# Antibody substitutions at a helix-and-loop site on ribosomal protein L18

A loop proline, met by three aromatic side chains of the starting antibody, marks this site on 50S ribosomal protein L18 from Mesangiospermae. Beside it, helices present leucines and an isoleucine among lysines and glutamates.

Target sequence: MVIPPPVRAPRVTQFLKPYVLKMHFTNQYVNAQVTHSPTATVASAASSQEKALRSTMENTRDVAAAAKIGKILGERLLLKDIPAVTVFLNRNQKYHGKVKAVIDSLREVGIKII

Starting antibody Fv: VH: QVQLQQSDAELVKPGASVKISCKASGYDIADYYMHWAKQKPEQGLEWIGYIHLKYDLDKYNEKFKGKATLTADKSSSTAYMQLNSLTSEDSAVYFCKRGYLSHWGQGTTLTVSS VL: DIQMTQSPASLSVSVGETVTITCRASENIYGIIAWYQQKQGKSPQLLVYAADKLYDGVPSRFSGSGSGTQYSLKINSLQSEDFGSYYCQHVDNGEITFGGGTRLEIK

Predicted structure:
């Protein structure tokens, strides 16, 4: 017997989840940003292109760079009292590799993934 | 306007427990991290831990695991810190703090004396 | 673990002087630092956040600066109400670390 997924009305919590993580990985860099959807503004971001970060990295595009960017982004979010984000995955992104590294680093610093 | 009002000074005997309260007004206590910090006379500030009620998050400084327990009650808009097995080393001023930047309670002086 | 070393531990100065207080981190903290003032018997009050951003209502004689591992709080033309203790704060993995503090006293 196949149990259908629970049918729920769209919950108010979907409108209460205004912070959305988006990640962009180039051949050279790791970029992650959190946007505030209601205002269409960037709440916080981190990139291995940043002068201060680039100088501390052996590689600006690998999984280790992604983990570092996730940690720095997470810490920046905490300073803005943003405790939770949802994740927008592009069709070419899955929870492994660099994507996993960013998300796991956010969790480690205390950001809830919802 | 955001205010954090802490409970009155406490004088307790070694081995006892105490529960310090922090009543929040001007915002929803469930939406922000609530931190606690310790300051011994003529010494610096030491972070104890935080709780985030909405997302069921907590984290403790290793030094305070087993010593401190953080809770909060949304309906009364009050955060609590319980300190167990008190010794003279626990004599200090304790602060609650909303989020990572501003808004501190006025402090609660705890004196542990035989 | 990131260690925050604040200096000096105490400083005796006169009204009108310029004061600089320094926090050194054991590794790059990327400007994730705040500065607090604590007057005797009171709670800390935020002065500067994100290394160099002045909190609303704080006098412009206060300023923050720095990058990498070294950050400073500067007080120009010290006023009598500025005496007290000062602390830096860093956040690492959701945990708060405070500097050891600087007591600023009247000479």
């Amino acid at each position: 017997m196949v149990i259908p997924p629970p049918v729920r009305a769209p919950r108010v919590t979907q409108f209460l989840k205004p912070y959305v993580l988006k990640m962009h990985f180039t051949n050279q860099y790791v970029n992650a940003q959190v946007t505030h959807s209601p205002t269409a503004t960037v709440a916080s971001a981190a990139s291995s292109q940043e002068k201060a970060l680039r100088s501390t990295m052996e590689n600006t595009r690998d999984v280790a760079a992604a983990a570092k960017i996730g940690k720095i982004l997470g810490e920046r979010l905490l300073l803005k009292d943003i405790p939770a984000v949802t994740v927008f995955l592009n069709r070419n992104q899955k929870y492994h590799g660099k994507v996993k590294a960013v998300i796991d680093s956010l969790r480690e610093v205390g950001i809830k993934i919802i | 306007q955001v205010q954090l009002q802490q409970s009155d000074a406490e004088l307790v005997k070694p081995g006892a427990s105490v529960k310090i309260s922090c009543k929040a007004s001007g915002y929803d206590i469930a939406d922000y991290y609530m931190h606690w910090a310790k300051q011994k006379p003529e010494q610096g500030l030491e972070w104890i831990g935080y709780i985030h009620l909405k997302y069921d998050l907590d984290k403790y400084n290793e030094k305070f695991k087993g010593k401190a327990t953080l809770t909060a009650d949304k309906s009364s808009s009050t955060a609590y810190m319980q300190l167990n097995s008190l010794t003279s080393e626990d004599s200090a001023v304790y602060f609650c703090k909303r989020g990572y930047l501003s808004h501190w309670g006025q402090g609660t002086t705890l004196t542990v004396s035989s | 673990d990131i260690q925050m070393t604040q200096s000096p531990a105490s400083l005796s100065v006169s009204v009108g002087e310029t004061v600089t207080i320094t926090c050194r981190a054991s590794e790059n903290i990327y400007g994730i630092i705040a500065w607090y003032q604590q007057k005797q018997g009171k709670s800390p009050q935020l002065l500067v956040y994100a290394a160099d951003k002045l909190y609303d209502g704080v006098p412009s004689r206060f300023s923050g600066s720095g990058s990498g591992t070294q950050y400073s709080l500067k007080i120009n033309s010290l006023q009598s109400e500025d005496f007290g203790s000062y602390y830096c704060q860093h956040v690492d993995n959701g945990e708060i670390t405070f500097g050891g503090g600087t007591r600023l006293e009247i000479k």

All structures are predicted, and each effect comes from comparing computed interfaces, not from measurement. Numbering is sequential along each chain and follows no antibody convention.

At the start, heavy-chain Tyr33, His52 and Tyr55 surround the proline, target Pro83, while CDR-H3 lies against target Leu78 and Leu79. The light chain covers the helical surface around target Lys71, Ile72 and Glu75. Each design is made from, and compared with, the best so far, called the incumbent.

Design 1. Heavy-chain Ser102Glu comes out ahead in the prediction and is carried forward. Neither serine nor glutamate at this CDR-H3 position keeps a consistent contact with the target, so the contacts do not explain the gain.

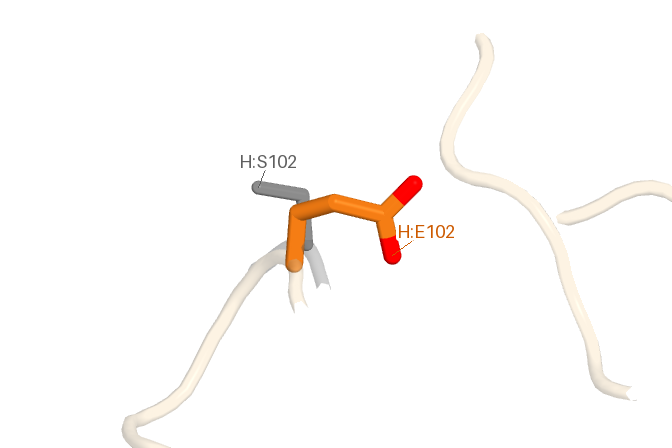
Heavy-chain Ser102Glu, with the old side chain gray and the new one orange; target residues, blue in close-ups, are too distant to appear. Here and below, any dashes link polar atoms that lie close in one sampled model; a bond that most other predictions lack is treated as absent in the text.

Design 2. Heavy-chain Leu57Phe + light-chain Asp92Gly is strongly disfavored by the calculation. In CDR-H2, phenylalanine rests against target Lys112 as leucine does. In CDR-L3, glycine gives up the aspartate's salt bridge to target Lys71 and only grazes target Glu75. Losing that bridge may outweigh relief from the like charge of Glu75, although the two substitutions are not tested separately.

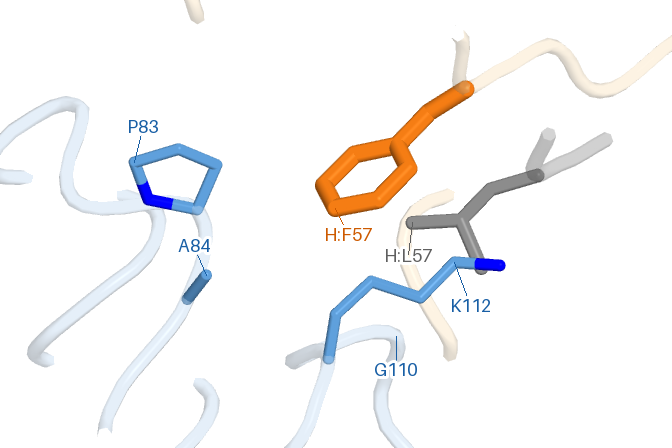
Heavy-chain Leu57Phe with target Pro83, Ala84, Gly110 and Lys112.

Design 3. Heavy-chain His52Tyr is expected to hurt considerably. This CDR-H2 residue still lies against target Pro83, but heavy-chain Tyr55 loses its own contact with the proline. The larger ring may crowd its neighbor away.

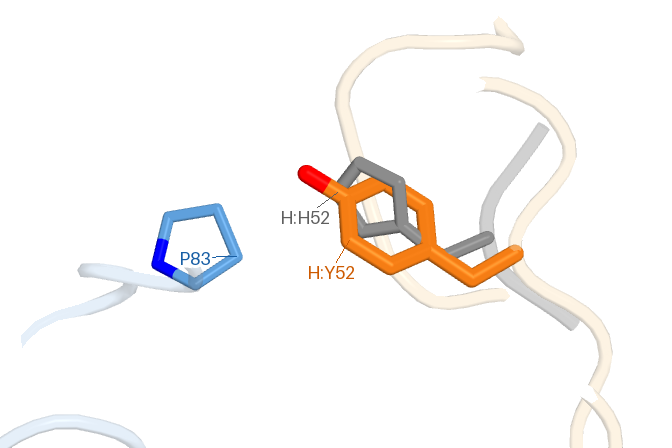
Heavy-chain His52Tyr with target Pro83.

Design 4. Heavy-chain Tyr32Phe is computed to be about neutral and is not kept. Either ring at this CDR-H1 position contacts target Asp81, suggesting that the hydroxyl adds little. Elsewhere, light-chain Tyr30 recovers a hydrogen bond to target Lys68 seen in the starting model, with no net benefit.

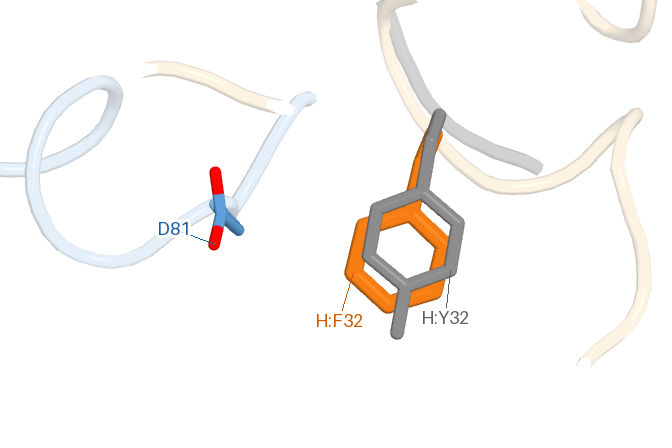
Heavy-chain Tyr32Phe with target Asp81.

Design 5. Light-chain Tyr30Arg falls far behind in the prediction. The CDR-L1 tyrosine covers target Leu53 and Ile72. Arginine keeps the Ile72 contact and forms a salt bridge with target Glu75, but leaves Leu53 and brings positive charge near target Lys71. Light-chain Asn93 also loses its backbone hydrogen bond to Glu75. The new ion pair apparently cannot repay these costs.

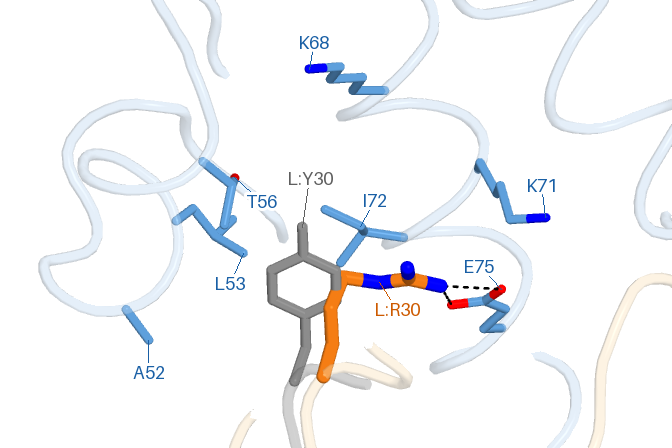
Light-chain Tyr30Arg among target residues including Leu53, Lys71, Ile72 and Glu75.

Design 6. Heavy-chain Tyr33Thr + Tyr100Trp is computed to be highly unfavorable. In the incumbent, Tyr33 of CDR-H1 contacts target Leu78 and Pro83 and hydrogen-bonds to the backbone of target Gly110, while Tyr100 of CDR-H3 also meets Leu78. The variant cannot be placed reliably on the target, so its contacts are unknown, and either substitution or both could be responsible.

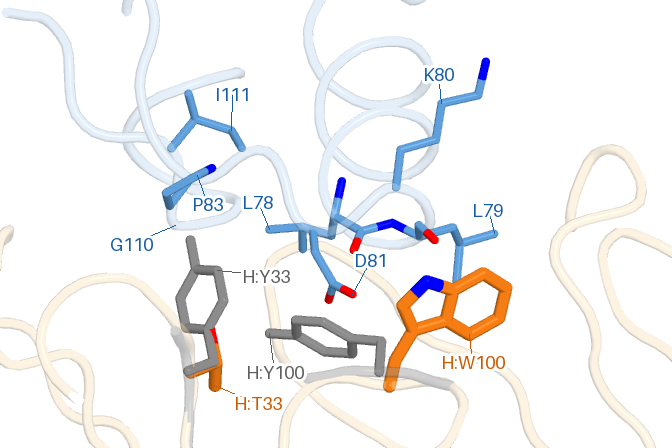
Heavy-chain Tyr33Thr + Tyr100Trp laid onto the incumbent's pose, with target residues including Leu78, Asp81, Pro83 and Gly110.

Design 7. Light-chain Tyr30Asn is expected to reduce affinity sharply. Asparagine still touches target Leu53 and Ile72, so the contact partners alone do not explain the drop. Together with design 5, this suggests that the hydrophobic patch prefers a broad aromatic face to a polar or charged side chain.

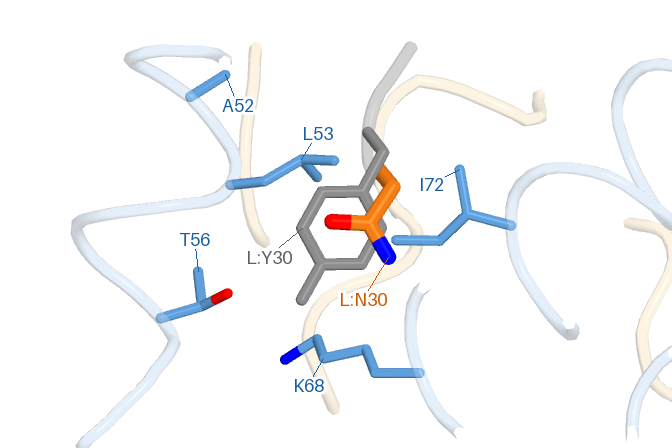
Light-chain Tyr30Asn with target Ala52, Leu53, Thr56, Lys68 and Ile72.

Design 8. The calculation strongly disfavors heavy-chain Lys59Trp. The CDR-H2 lysine only brushes target Glu108, and the tryptophan variant has no dependable modelled position on the target. Added bulk or the loss of positive charge near the glutamate could matter, but neither is established.

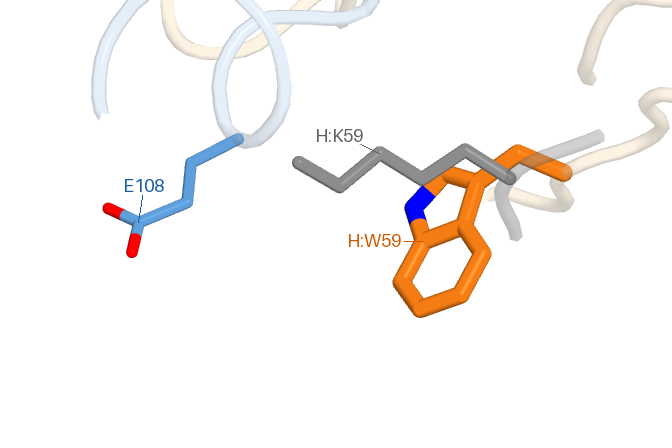
Heavy-chain Lys59Trp with target Glu108.

Design 9. Heavy-chain His52Phe comes out behind in the prediction, though less severely than tyrosine. Phenylalanine keeps the contact with target Pro83, and heavy-chain Tyr55 again loses it. Since this happens without a hydroxyl, the six-membered ring itself probably fits less well than histidine's smaller, polar one.

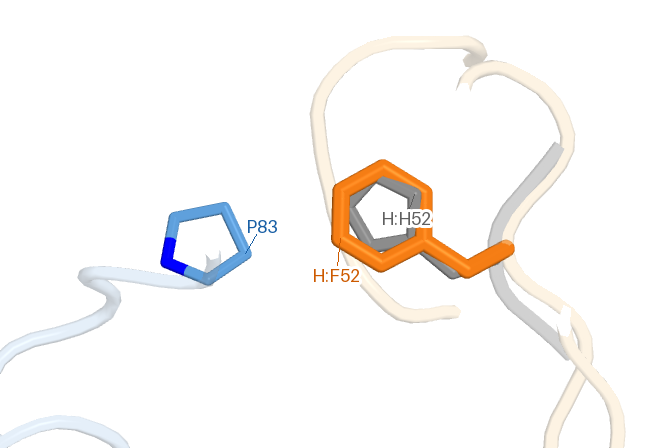
Heavy-chain His52Phe with target Pro83.

Design 10. Heavy-chain Tyr100Phe + light-chain Asn93Leu is expected to enhance affinity and becomes the incumbent. Phenylalanine stays against target Leu78 and regains a backbone hydrogen bond to target Asp81 that tyrosine makes in the starting model. In CDR-L3, leucine retains the backbone hydrogen bond to target Glu75 and adds packing against target Lys71 and Glu108, plausibly along their aliphatic stems. The bond from light-chain Tyr30 to target Lys68 also returns. The gain cannot be assigned to either substitution alone.

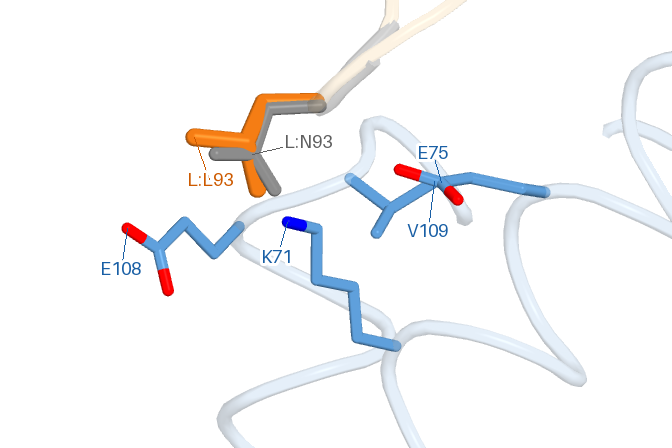
Light-chain Asn93Leu with target Lys71, Glu75, Glu108 and Val109.

Design 11. Heavy-chain His52Tyr, now on the updated incumbent, is again computed to be very unfavorable. Histidine sits against target Pro83, whereas the variant yields no trustworthy arrangement of the complex. The result agrees with the crowding proposed in design 3 but adds no structural evidence.

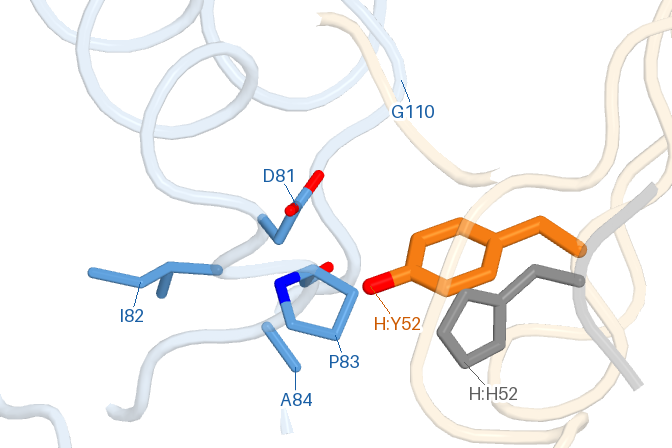
Heavy-chain His52Tyr laid onto the incumbent's pose, with target Asp81, Ile82, Pro83, Ala84 and Gly110.

Design 12. Heavy-chain Tyr33Arg is favored by the calculation and joins the incumbent. Arginine gives up the ring's packing against target Leu78 and Pro83 but preserves the hydrogen bond to the backbone of target Gly110. Its guanidinium group is a good donor for a backbone carbonyl, which may compensate, although no added contact accounts for the improvement.

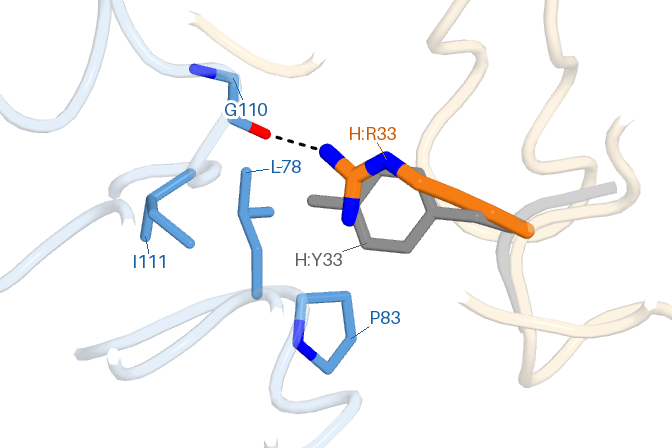
Heavy-chain Tyr33Arg with target Leu78, Pro83, Gly110 and Ile111.

Design 13. Heavy-chain Asp31Asn + Arg33Tyr is expected to hurt, and the incumbent stands. In CDR-H1, asparagine loses the aspartate's marginal contact with target Pro83. The restored tyrosine again meets target Leu78 and Pro83 and bonds to the Gly110 backbone. Because it reverses design 12, the return to tyrosine is the likelier cause.

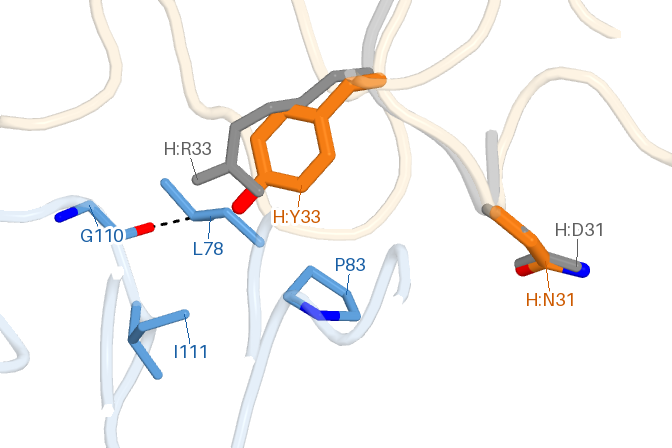
Heavy-chain Asp31Asn + Arg33Tyr with target Leu78, Pro83, Gly110 and Ile111.

Design 14. Heavy-chain His52Tyr, this time alongside heavy-chain Arg33, comes out far behind in the prediction. Histidine contacts target Pro83 in the incumbent, but the variant's placement is too uncertain to describe. Removing the heavy-chain Tyr33 ring from the proline apparently does not make tyrosine acceptable here.

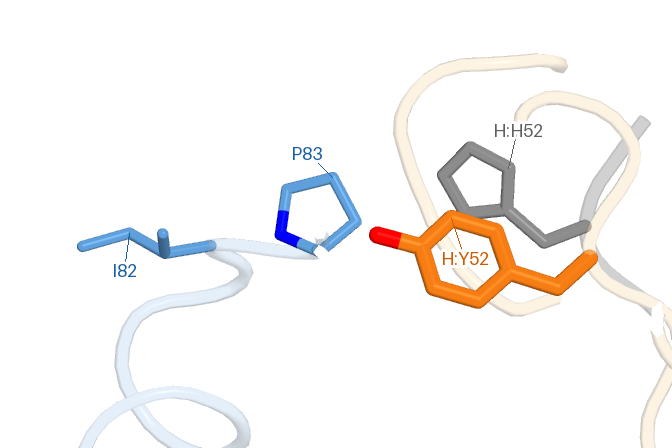
Heavy-chain His52Tyr laid onto the incumbent's pose, with target Ile82 and Pro83.

Design 15. Light-chain Gly94Asn is expected to reduce affinity greatly. The CDR-L3 glycine lightly touches target Leu78 and Val109, and no reliable complex emerges with asparagine. There may be no room for a side chain, or the loop may need a backbone shape that glycine adopts most easily.

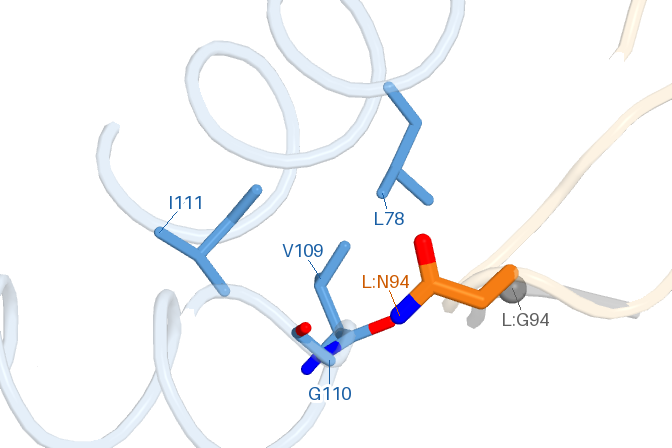
Light-chain Gly94Asn laid onto the incumbent's pose, with target Leu78, Val109, Gly110 and Ile111.

Design 16. Heavy-chain Asp31Asn alone comes out about level in the prediction and is not adopted. Both side chains merely skim target Pro83, so the charge seems unimportant. This supports attributing the loss in design 13 to heavy-chain Arg33Tyr.

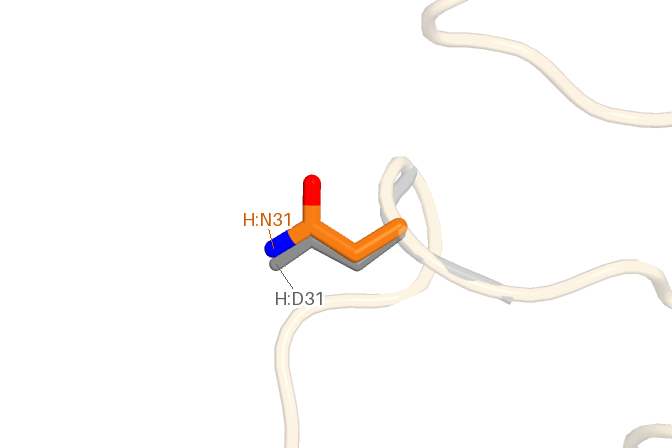
Heavy-chain Asp31Asn, with no target residue near enough to be drawn.

The best overall is design 12, which carries heavy-chain Tyr33Arg + Tyr100Phe + Ser102Glu and light-chain Asn93Leu. It comes out far ahead of the starting antibody in the prediction, and its interface is modelled with confidence.

Final sequence: VH: QVQLQQSDAELVKPGASVKISCKASGYDIADYRMHWAKQKPEQGLEWIGYIHLKYDLDKYNEKFKGKATLTADKSSSTAYMQLNSLTSEDSAVYFCKRGFLEHWGQGTTLTVSS VL: DIQMTQSPASLSVSVGETVTITCRASENIYGIIAWYQQKQGKSPQLLVYAADKLYDGVPSRFSGSGSGTQYSLKINSLQSEDFGSYYCQHVDLGEITFGGGTRLEIK

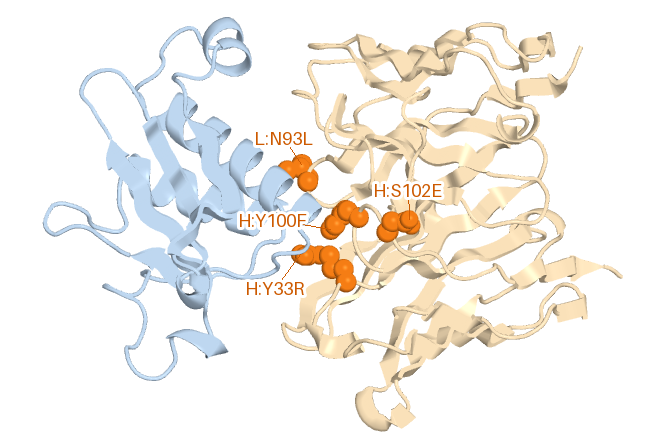
The whole final complex, with the target pale blue, the binder pale orange and the side chains that differ from the start as orange spheres.

On the target's loops, the predictions favor histidine at heavy-chain 52 against Pro83, leaving heavy-chain Tyr55 to span target Pro83, Ala84, Lys112 and Ile114. At heavy-chain 33, they prefer arginine to tyrosine as the partner for the target Gly110 backbone. Either tyrosine or phenylalanine serves at heavy-chain 32 against target Asp81. Glutamate is favored over serine at heavy-chain 102, for no reason visible in the contacts.

On the helices, the favored design supplies hydrophobic cover: heavy-chain Phe100 and Leu101 on target Leu78 and Leu79, light-chain Ile32 on target Glu75 and Leu79, and light-chain Tyr30 on target Leu53, Thr56 and Ile72, with a hydrogen bond to Lys68. Light-chain Leu93, favored jointly with heavy-chain Phe100, lies against target Lys71, Glu108 and Val109, while light-chain Asp92 pairs with the charge of that lysine.

The predictions argue against larger rings at heavy-chain 52, tryptophan at heavy-chain 59, arginine or asparagine at light-chain 30, and asparagine in place of light-chain Gly94. Removing the light-chain Asp92 salt bridge and shortening heavy-chain 33 to threonine also look risky, though each is tested only alongside another substitution.